# Substitutions in a minibinder for mannose-1-phosphate guanylyltransferase

Target, a eukaryotic mannose-1-phosphate guanylyltransferase: MKALILVGGYGTRLRPLTLTQPKPIVEFCNKPMMMHQIEALADAGVDHVILAVSYRAEMLEKEMKSQAKTLGITISVSLEDEPLGTAGPLALAKEILNDGEPFFVLNSDVICDFPFKEMLAFHKHHGCEGTIAVTKVEEPSKYGVVVFDERNRIEKFVEKPQEYVGNKINAGLYIFNASILERIPLKPTSIEKEIFPFMASDGQLFAFVLPGFWMDVGQPKDFLAGTKLYLQFLKEHKPDQLTIGDTFHGNVLVDSTATLGTNCRIGPNVVIGPNVRVQDGVCIKNTTILNNTVIRSHSWITNSIIGWRCDIGRWVRMENVCVIGEDVIVKDEIYLNGAKVLPHKNISQNVPEPDIIM

Starting minibinder: MADDDDWTFADHLAWILEQGEDLFREVEEALRSGQLTEQDRQRYLDQLWDFLFAFRRLPGELSPEQREQRERIQRLIAELRAAEQ

Computed backbone of the complex, before any changes:
């Protein structure tokens, strides 16, 4: 059984983290973002994952080749010569996908409790051409709104409606029969605007309501919100993976190779990556710290994403969704308010209001 | 659900200063006894200076208690400097 992941572009909304690494490789809760999806697909019996990308991805291919060996599955890349939208990549991969079996299609930005086995059973039961996962949200106008009947047959699909239509939205997880490939031309094509409305008109789409949490990790604030949801999921289903001790408050995930000094207060909703060093008296809340970074004594770090190999000085204060690129040095006593700091910068002056430091 | 965290920046600074109380008493005793090595004097100065950074980071005006704590640390630093001679 096969799956296609719509990777698309490099991940510009998570810059500066993605200036030097593509988004799928950026660690989310100490695992490369895409590996959350690939592991769940493998557990559901998928043996071939196709990555649809619009760029050269040597780092991505190297990482995925290593993971494919560990999982015992095939991972291949489908390179788009031009951006093909959300449907065109399926046409590009038609020769592989068109094997008579249904296949999964995923948006690469989605993190959730992936119910792929249940989705497959649901899809086979209704016997129609496609299944769209849906989730309830408070602000549906940003998404594709899905209206369906009491049997979960989709009646209406409205992309980013200007008026209230409903609060169930396209969650970016699909199952299709191979027959969908007959609907999709090999050109830039929107699955949401150009394919789904016609499939719905034909009565061929069903909605699968997600039972668990869902997050579209598109922006830094979504990354942090998604971390909170994922750590709560771990607490409920895999609590032995969370870090426990007097230093840790609420849900915390610390890699076993990381070191912490004395008198630290860590949590809630903190993720600390491999080989991170946290010195004495540091407080960290609602923050992800990526690999090999040093946080020096007495710093206060909240609501931030700190990139790889950074050196954060003593008595540093960070808040309001700071995003620090790789190899950044922040001098002692600096205040950062919503700072987006490009890689390799030395920060010696406060950033008292949200700004990009180039 | 269990996301309530009322630990503020001010709480963080207060907690750091509380953890330093043993140090402050140790320095006071060393000065009173007159048994203060040059190595200990330098170590105490470095440690006490680090605690003064806390007060530069506090929002707003210092409370009477915070002002007293800062003055205590400043006095200890001055005494340690004078002890060099």

All structures and outcomes here were computed, and no binding was measured.

## Step 1: F53I

F53I raised predicted affinity and became the current lead. On the binder's second helix, Ile53 lay against the target's Trp315 and Glu333, just as Phe53 had. The branched aliphatic side chain may have fitted more comfortably, but the contacts alone did not explain the gain.

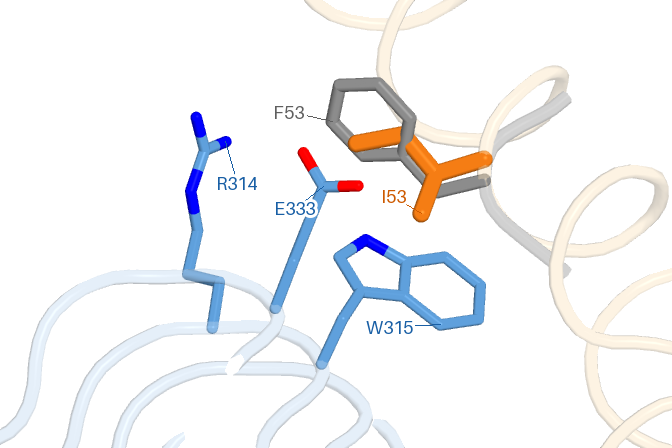
F53I beside target Arg314, Trp315 and Glu333, with the old side chain gray, the new one orange and target residues blue. In every panel, a dashed line is a polar contact in that particular model; the text goes by what most predictions agree on, which may be fewer bonds.

## Step 2: D3Q+D4E+I16V

D3Q+D4E+I16V ranked lower than the current lead. In the binder's N-terminal loop, neutral Gln3 gave up the salt bridge from Asp3 to target Lys228, a plausible cost. Position 4 had no lasting contact either way, and Val16, on the first helix, still met target His298 and Trp315.

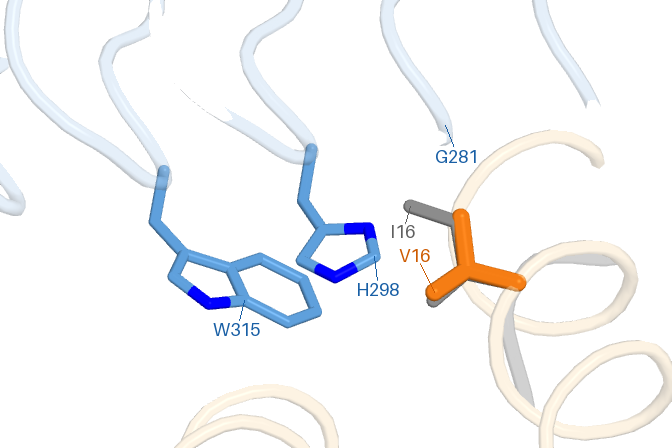
I16V with target Gly281, His298 and Trp315.

## Step 3: L13M+I16W+R57W

L13M+I16W+R57W underperformed badly in silico, and the binder could not be placed reliably. Its Leu13 had grazed target Trp315, Ile16 had rested on His298 and Trp315, and Arg57 had hydrogen-bonded to the Glu333 backbone. Two added tryptophans may have crowded this region.

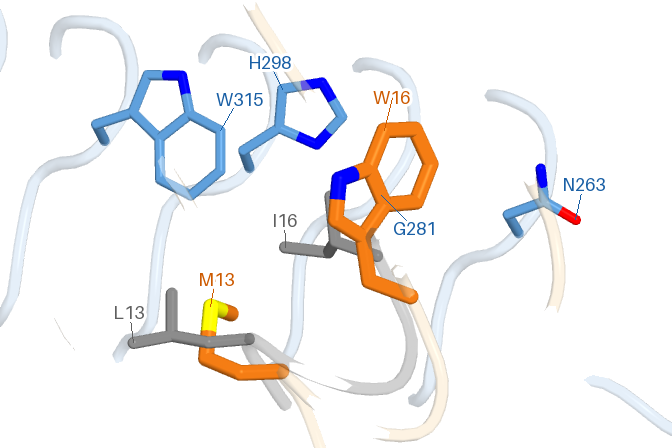
I16W and L13M with target Asn263, Gly281, His298 and Trp315.

## Step 4: D5Q+F9W+I53W

Predicted affinity fell sharply with D5Q+F9W+I53W, and no dependable pose emerged. Gln5 lacked the charge that had paired binder Asp5 with target Arg265 and Lys285. The tryptophans added bulk where Phe9 had met target Trp300 and Arg317, and where Ile53 had met Trp315 and Glu333. These effects could not be separated.

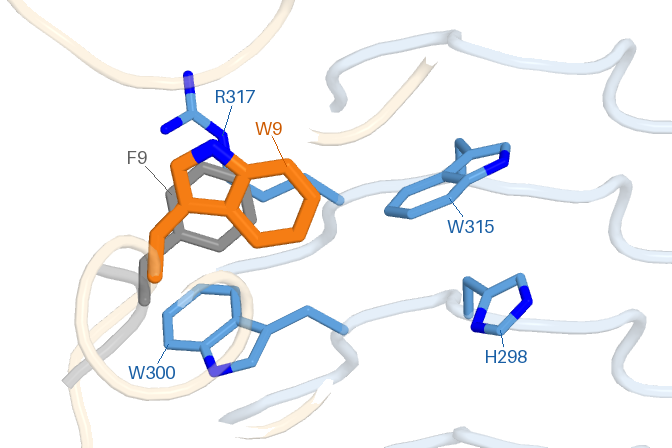
F9W with target His298, Trp300, Trp315 and Arg317.

## Step 5: D4N+F9L+F51W

D4N+F9L+F51W was expected to reduce affinity. Binder Leu9 still reached target Trp300 and Arg317, but perhaps suited their flat groups less well than an aromatic ring. Positions 4 and 51 remained without stable contacts, while binder His12 shifted its hydrogen bond from the backbone of target His298 to that of Gly281.

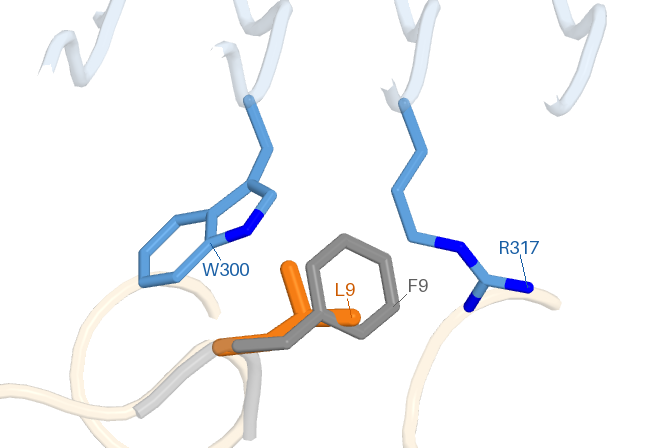
F9L with target Trp300 and Arg317.

## Step 6: H12Y+L13N+F51L

H12Y+L13N+F51L ranked far lower, leaving the binding mode uncertain. Binder His12 had nestled against target Val282, Cys283 and Trp300 while hydrogen-bonding to the His298 backbone, an arrangement the longer tyrosine might not reproduce. Asn13 also put a polar group where leucine had brushed target Trp315. Phe51 had had no consistent partner.

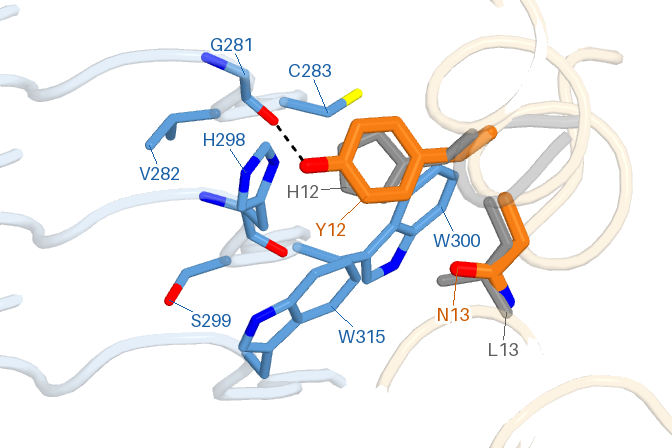
H12Y and L13N with target residues including Cys283, His298, Trp300 and Trp315.

## Step 7: W7F+R57L

W7F+R57L outperformed the current lead in silico and replaced it. In the binder's loop, Phe7 kept the contacts with target Arg265 and Trp300 and the backbone hydrogen bond to Lys285, and added Cys283. Leu57 traded arginine's hydrogen bond to the target's Glu333 backbone for packing against Trp315. Either new nonpolar contact could have helped.

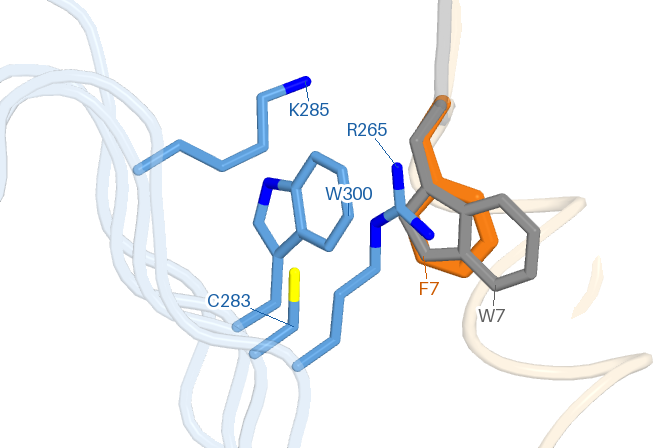
W7F with target Arg265, Cys283, Lys285 and Trp300.

## Step 8: Q19K+F51Y

With Q19K+F51Y, predicted affinity rose, and both substitutions were kept. Binder Lys19, on the first helix, lay against target Asn263 as glutamine had. Tyr51 just reached target Trp315, whereas Phe51 had made no lasting contact. So small a difference offered little explanation.

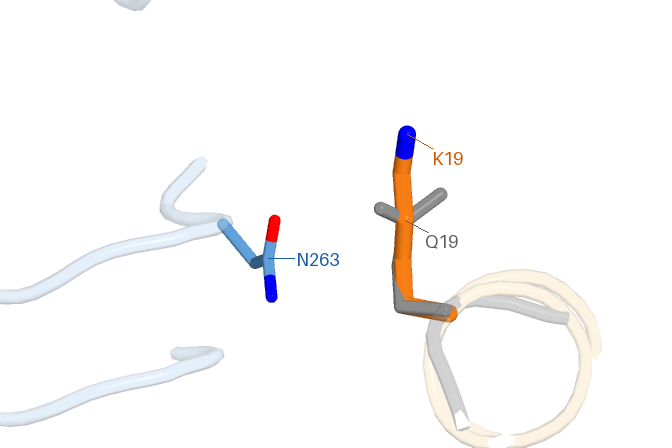
Q19K with target Asn263.

## Step 9: D50V+I53V

D50V+I53V was greatly inferior by the score. Binder Asp50, on the second helix, had hydrogen-bonded to target His298 and Trp315 and formed a salt bridge with Arg314. Nonpolar Val50 kept only the packing against Trp315. Since Val53 retained isoleucine's partners, losing this polar network was the likelier cause.

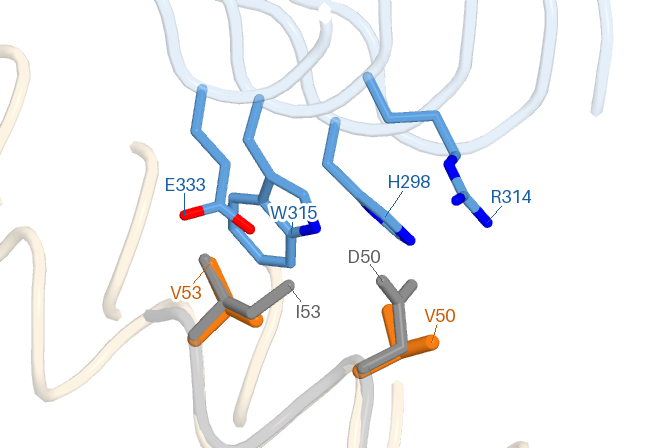
D50V and I53V with target His298, Arg314, Trp315 and Glu333.

## Step 10: F9W+I53R+R72Y

F9W+I53R+R72Y was expected to enhance affinity and became the current lead. Binder Arg53 preserved the packing against target Trp315 and Glu333 and added salt bridges to Asp332 and Glu333, which probably outweighed repulsion from nearby Arg314.

Binder Trp9 still met target Trp300 and Arg317, so tryptophan here was tolerable despite step 4. Binder Phe7 exchanged its packing against Trp300 for a backbone hydrogen bond. Position 72, on the third helix, stayed out of contact.

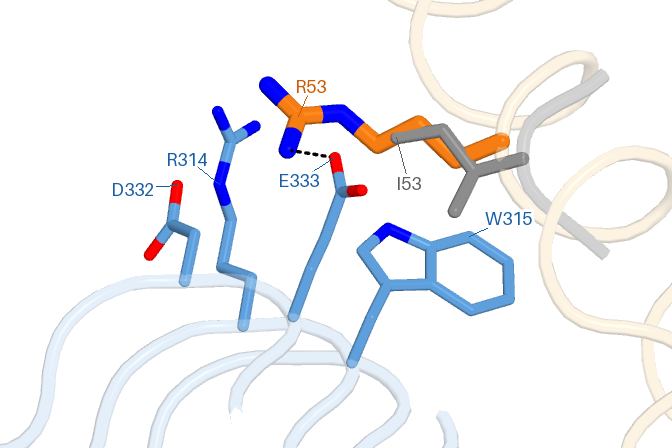
I53R with target Arg314, Trp315, Asp332 and Glu333.

## Step 11: H12F+K19R+L57F

H12F+K19R+L57F left predicted affinity much lower. Binder Phe12 touched more of the target, including Gly281 and Ser299, but could not hydrogen-bond to the His298 backbone, and the extra packing apparently did not compensate. Arg19 and Phe57 kept their predecessors' partners. Elsewhere, binder Arg53 lost its salt bridge to target Asp332, and Phe7 reverted from hydrogen bonding to packing against Trp300.

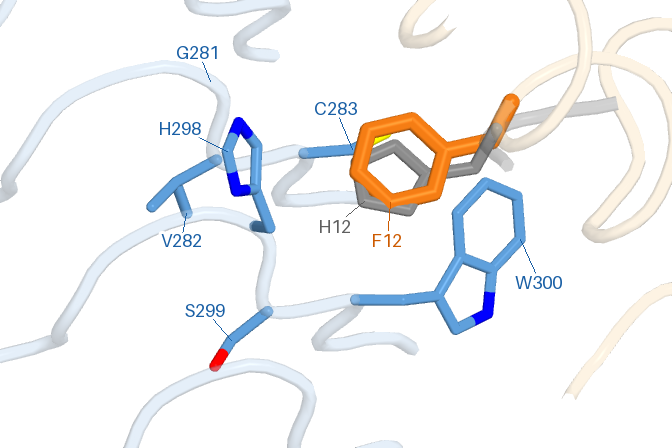
H12F with target Gly281, Val282, Cys283, His298, Ser299 and Trp300.

## Step 12: L13V+D50E

L13V+D50E underperformed in silico. Binder Glu50 still hydrogen-bonded to target His298 and Trp315 but missed the Arg314 salt bridge, suggesting that length mattered as well as charge. The shorter Val13 only skimmed Trp315. Binder Trp9 gained contact with that ring, while Arg53 lost both it and the bridge to target Asp332.

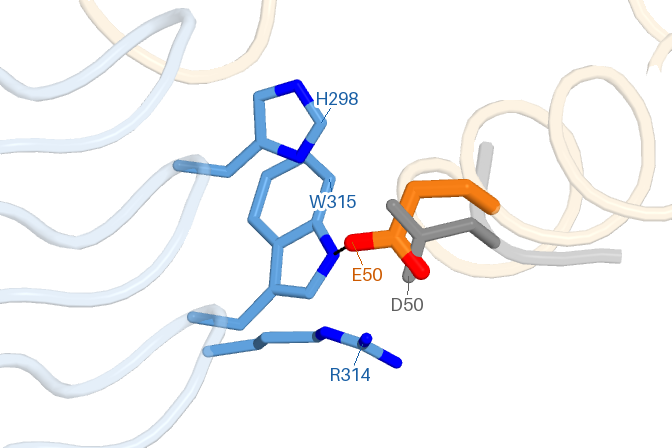
D50E with target His298, Arg314 and Trp315.

## Step 13: D4L+T8F+I16T

D4L+T8F+I16T ranked far below the current lead and yielded no trustworthy pose. Binder Asp4 had lightly touched target Pro268 and Lys285, and Thr8 had grazed Trp300. Hydrophobic replacements might have disturbed that loop, or the hydroxyl of Thr16 might have been ill suited to packing against target His298 and Trp315.

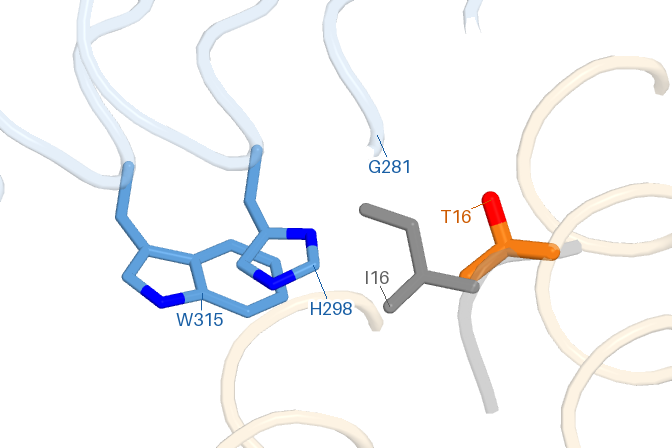
I16T with target Gly281, His298 and Trp315.

## Step 14: D4F+R56A

D4F+R56A was expected to reduce affinity greatly. Neither new side chain held on to the target. Ala56, on the binder's second helix, abolished the salt bridge from Arg56 to target Glu333, probably a greater loss than the marginal contacts of Asp4.

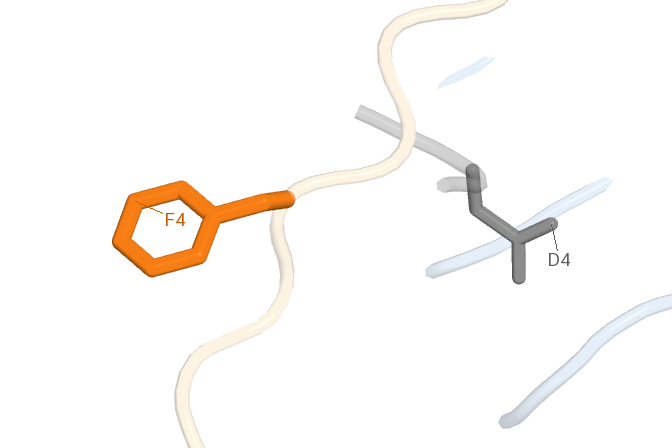
D4F, with the old binder laid onto the new pose and no target residue close enough to draw.

## Step 15: H12L+L57S

Predicted affinity dropped steeply with H12L+L57S, and the binder's placement became unreliable. Leu12 could not supply histidine's hydrogen bond to the target's His298 backbone, and small, polar Ser57 offered little to replace leucine's packing against Trp315 and Glu333. Both changes may have contributed.

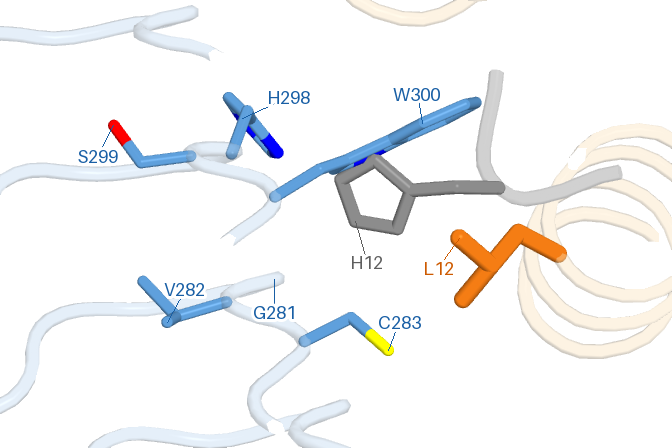
H12L with target Gly281, Val282, Cys283, His298, Ser299 and Trp300.

## Step 16: I16V+D22P+E68A

I16V+D22P+E68A ranked higher and was carried forward. Binder Val16 kept its contacts with target His298 and Trp315, and Tyr51 newly packed against His298. Positions 22 and 68 had no stable target contact before or after. Because I16V had also appeared in the lower-ranked step 2, the source of the gain remained unclear.

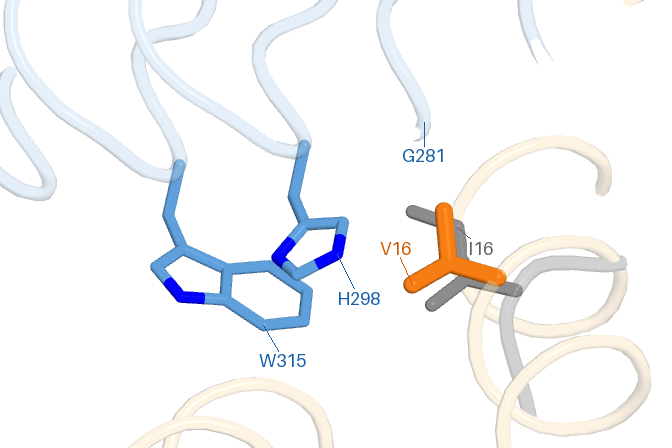
I16V with target Gly281, His298 and Trp315.

## What the target wants from a binder

Step 16 gave the best design, which ranked far above the start and had a confidently predicted interface. It carried W7F+F9W+I16V+Q19K+D22P+F51Y+F53R+R57L+E68A+R72Y.

Final sequence: MADDDDFTWADHLAWVLEKGEPLFREVEEALRSGQLTEQDRQRYLDQLWDYLRAFRLLPGELSPEQRAQREYIQRLIAELRAAEQ

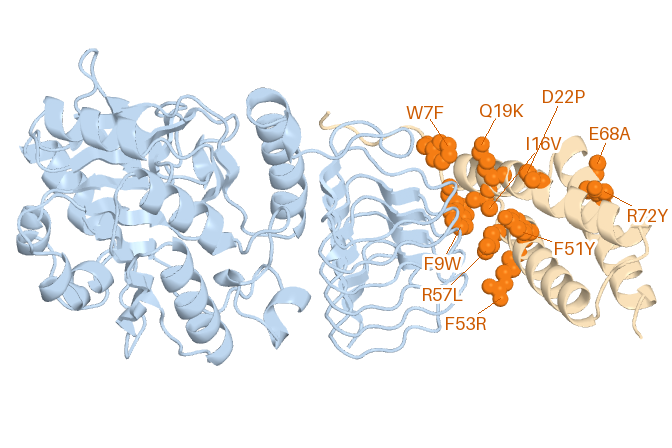
The final complex, with the target pale blue, the binder pale orange and side chains that differ from the start as orange spheres.

The predictions favor nonpolar packing around two target tryptophans. Trp315 was covered by binder Leu13, Val16, Ala54 and Leu57. Near Trp300, aromatic rings suited binder positions 7 and 9, with phenylalanine against target Arg265 and Cys283, and tryptophan against Trp300 and Arg317.

They also favor precisely placed polar groups: histidine at binder position 12 for the target's His298 backbone, and aspartate at 50 for His298, Arg314 and Trp315. Complementary charges flanked this core, with binder Asp5 facing target Arg265, Arg53 facing Asp332 and Glu333, and Arg56 facing Glu333.

The models argue against replacing binder His12 or Asp50, neutralizing Asp3, Asp5 or Arg56, putting polar residues at 13 or 16 or serine at 57, and placing tryptophan at 16, 53 or 57. Each of these was tried only alongside other substitutions, so the individual warnings remain inferences.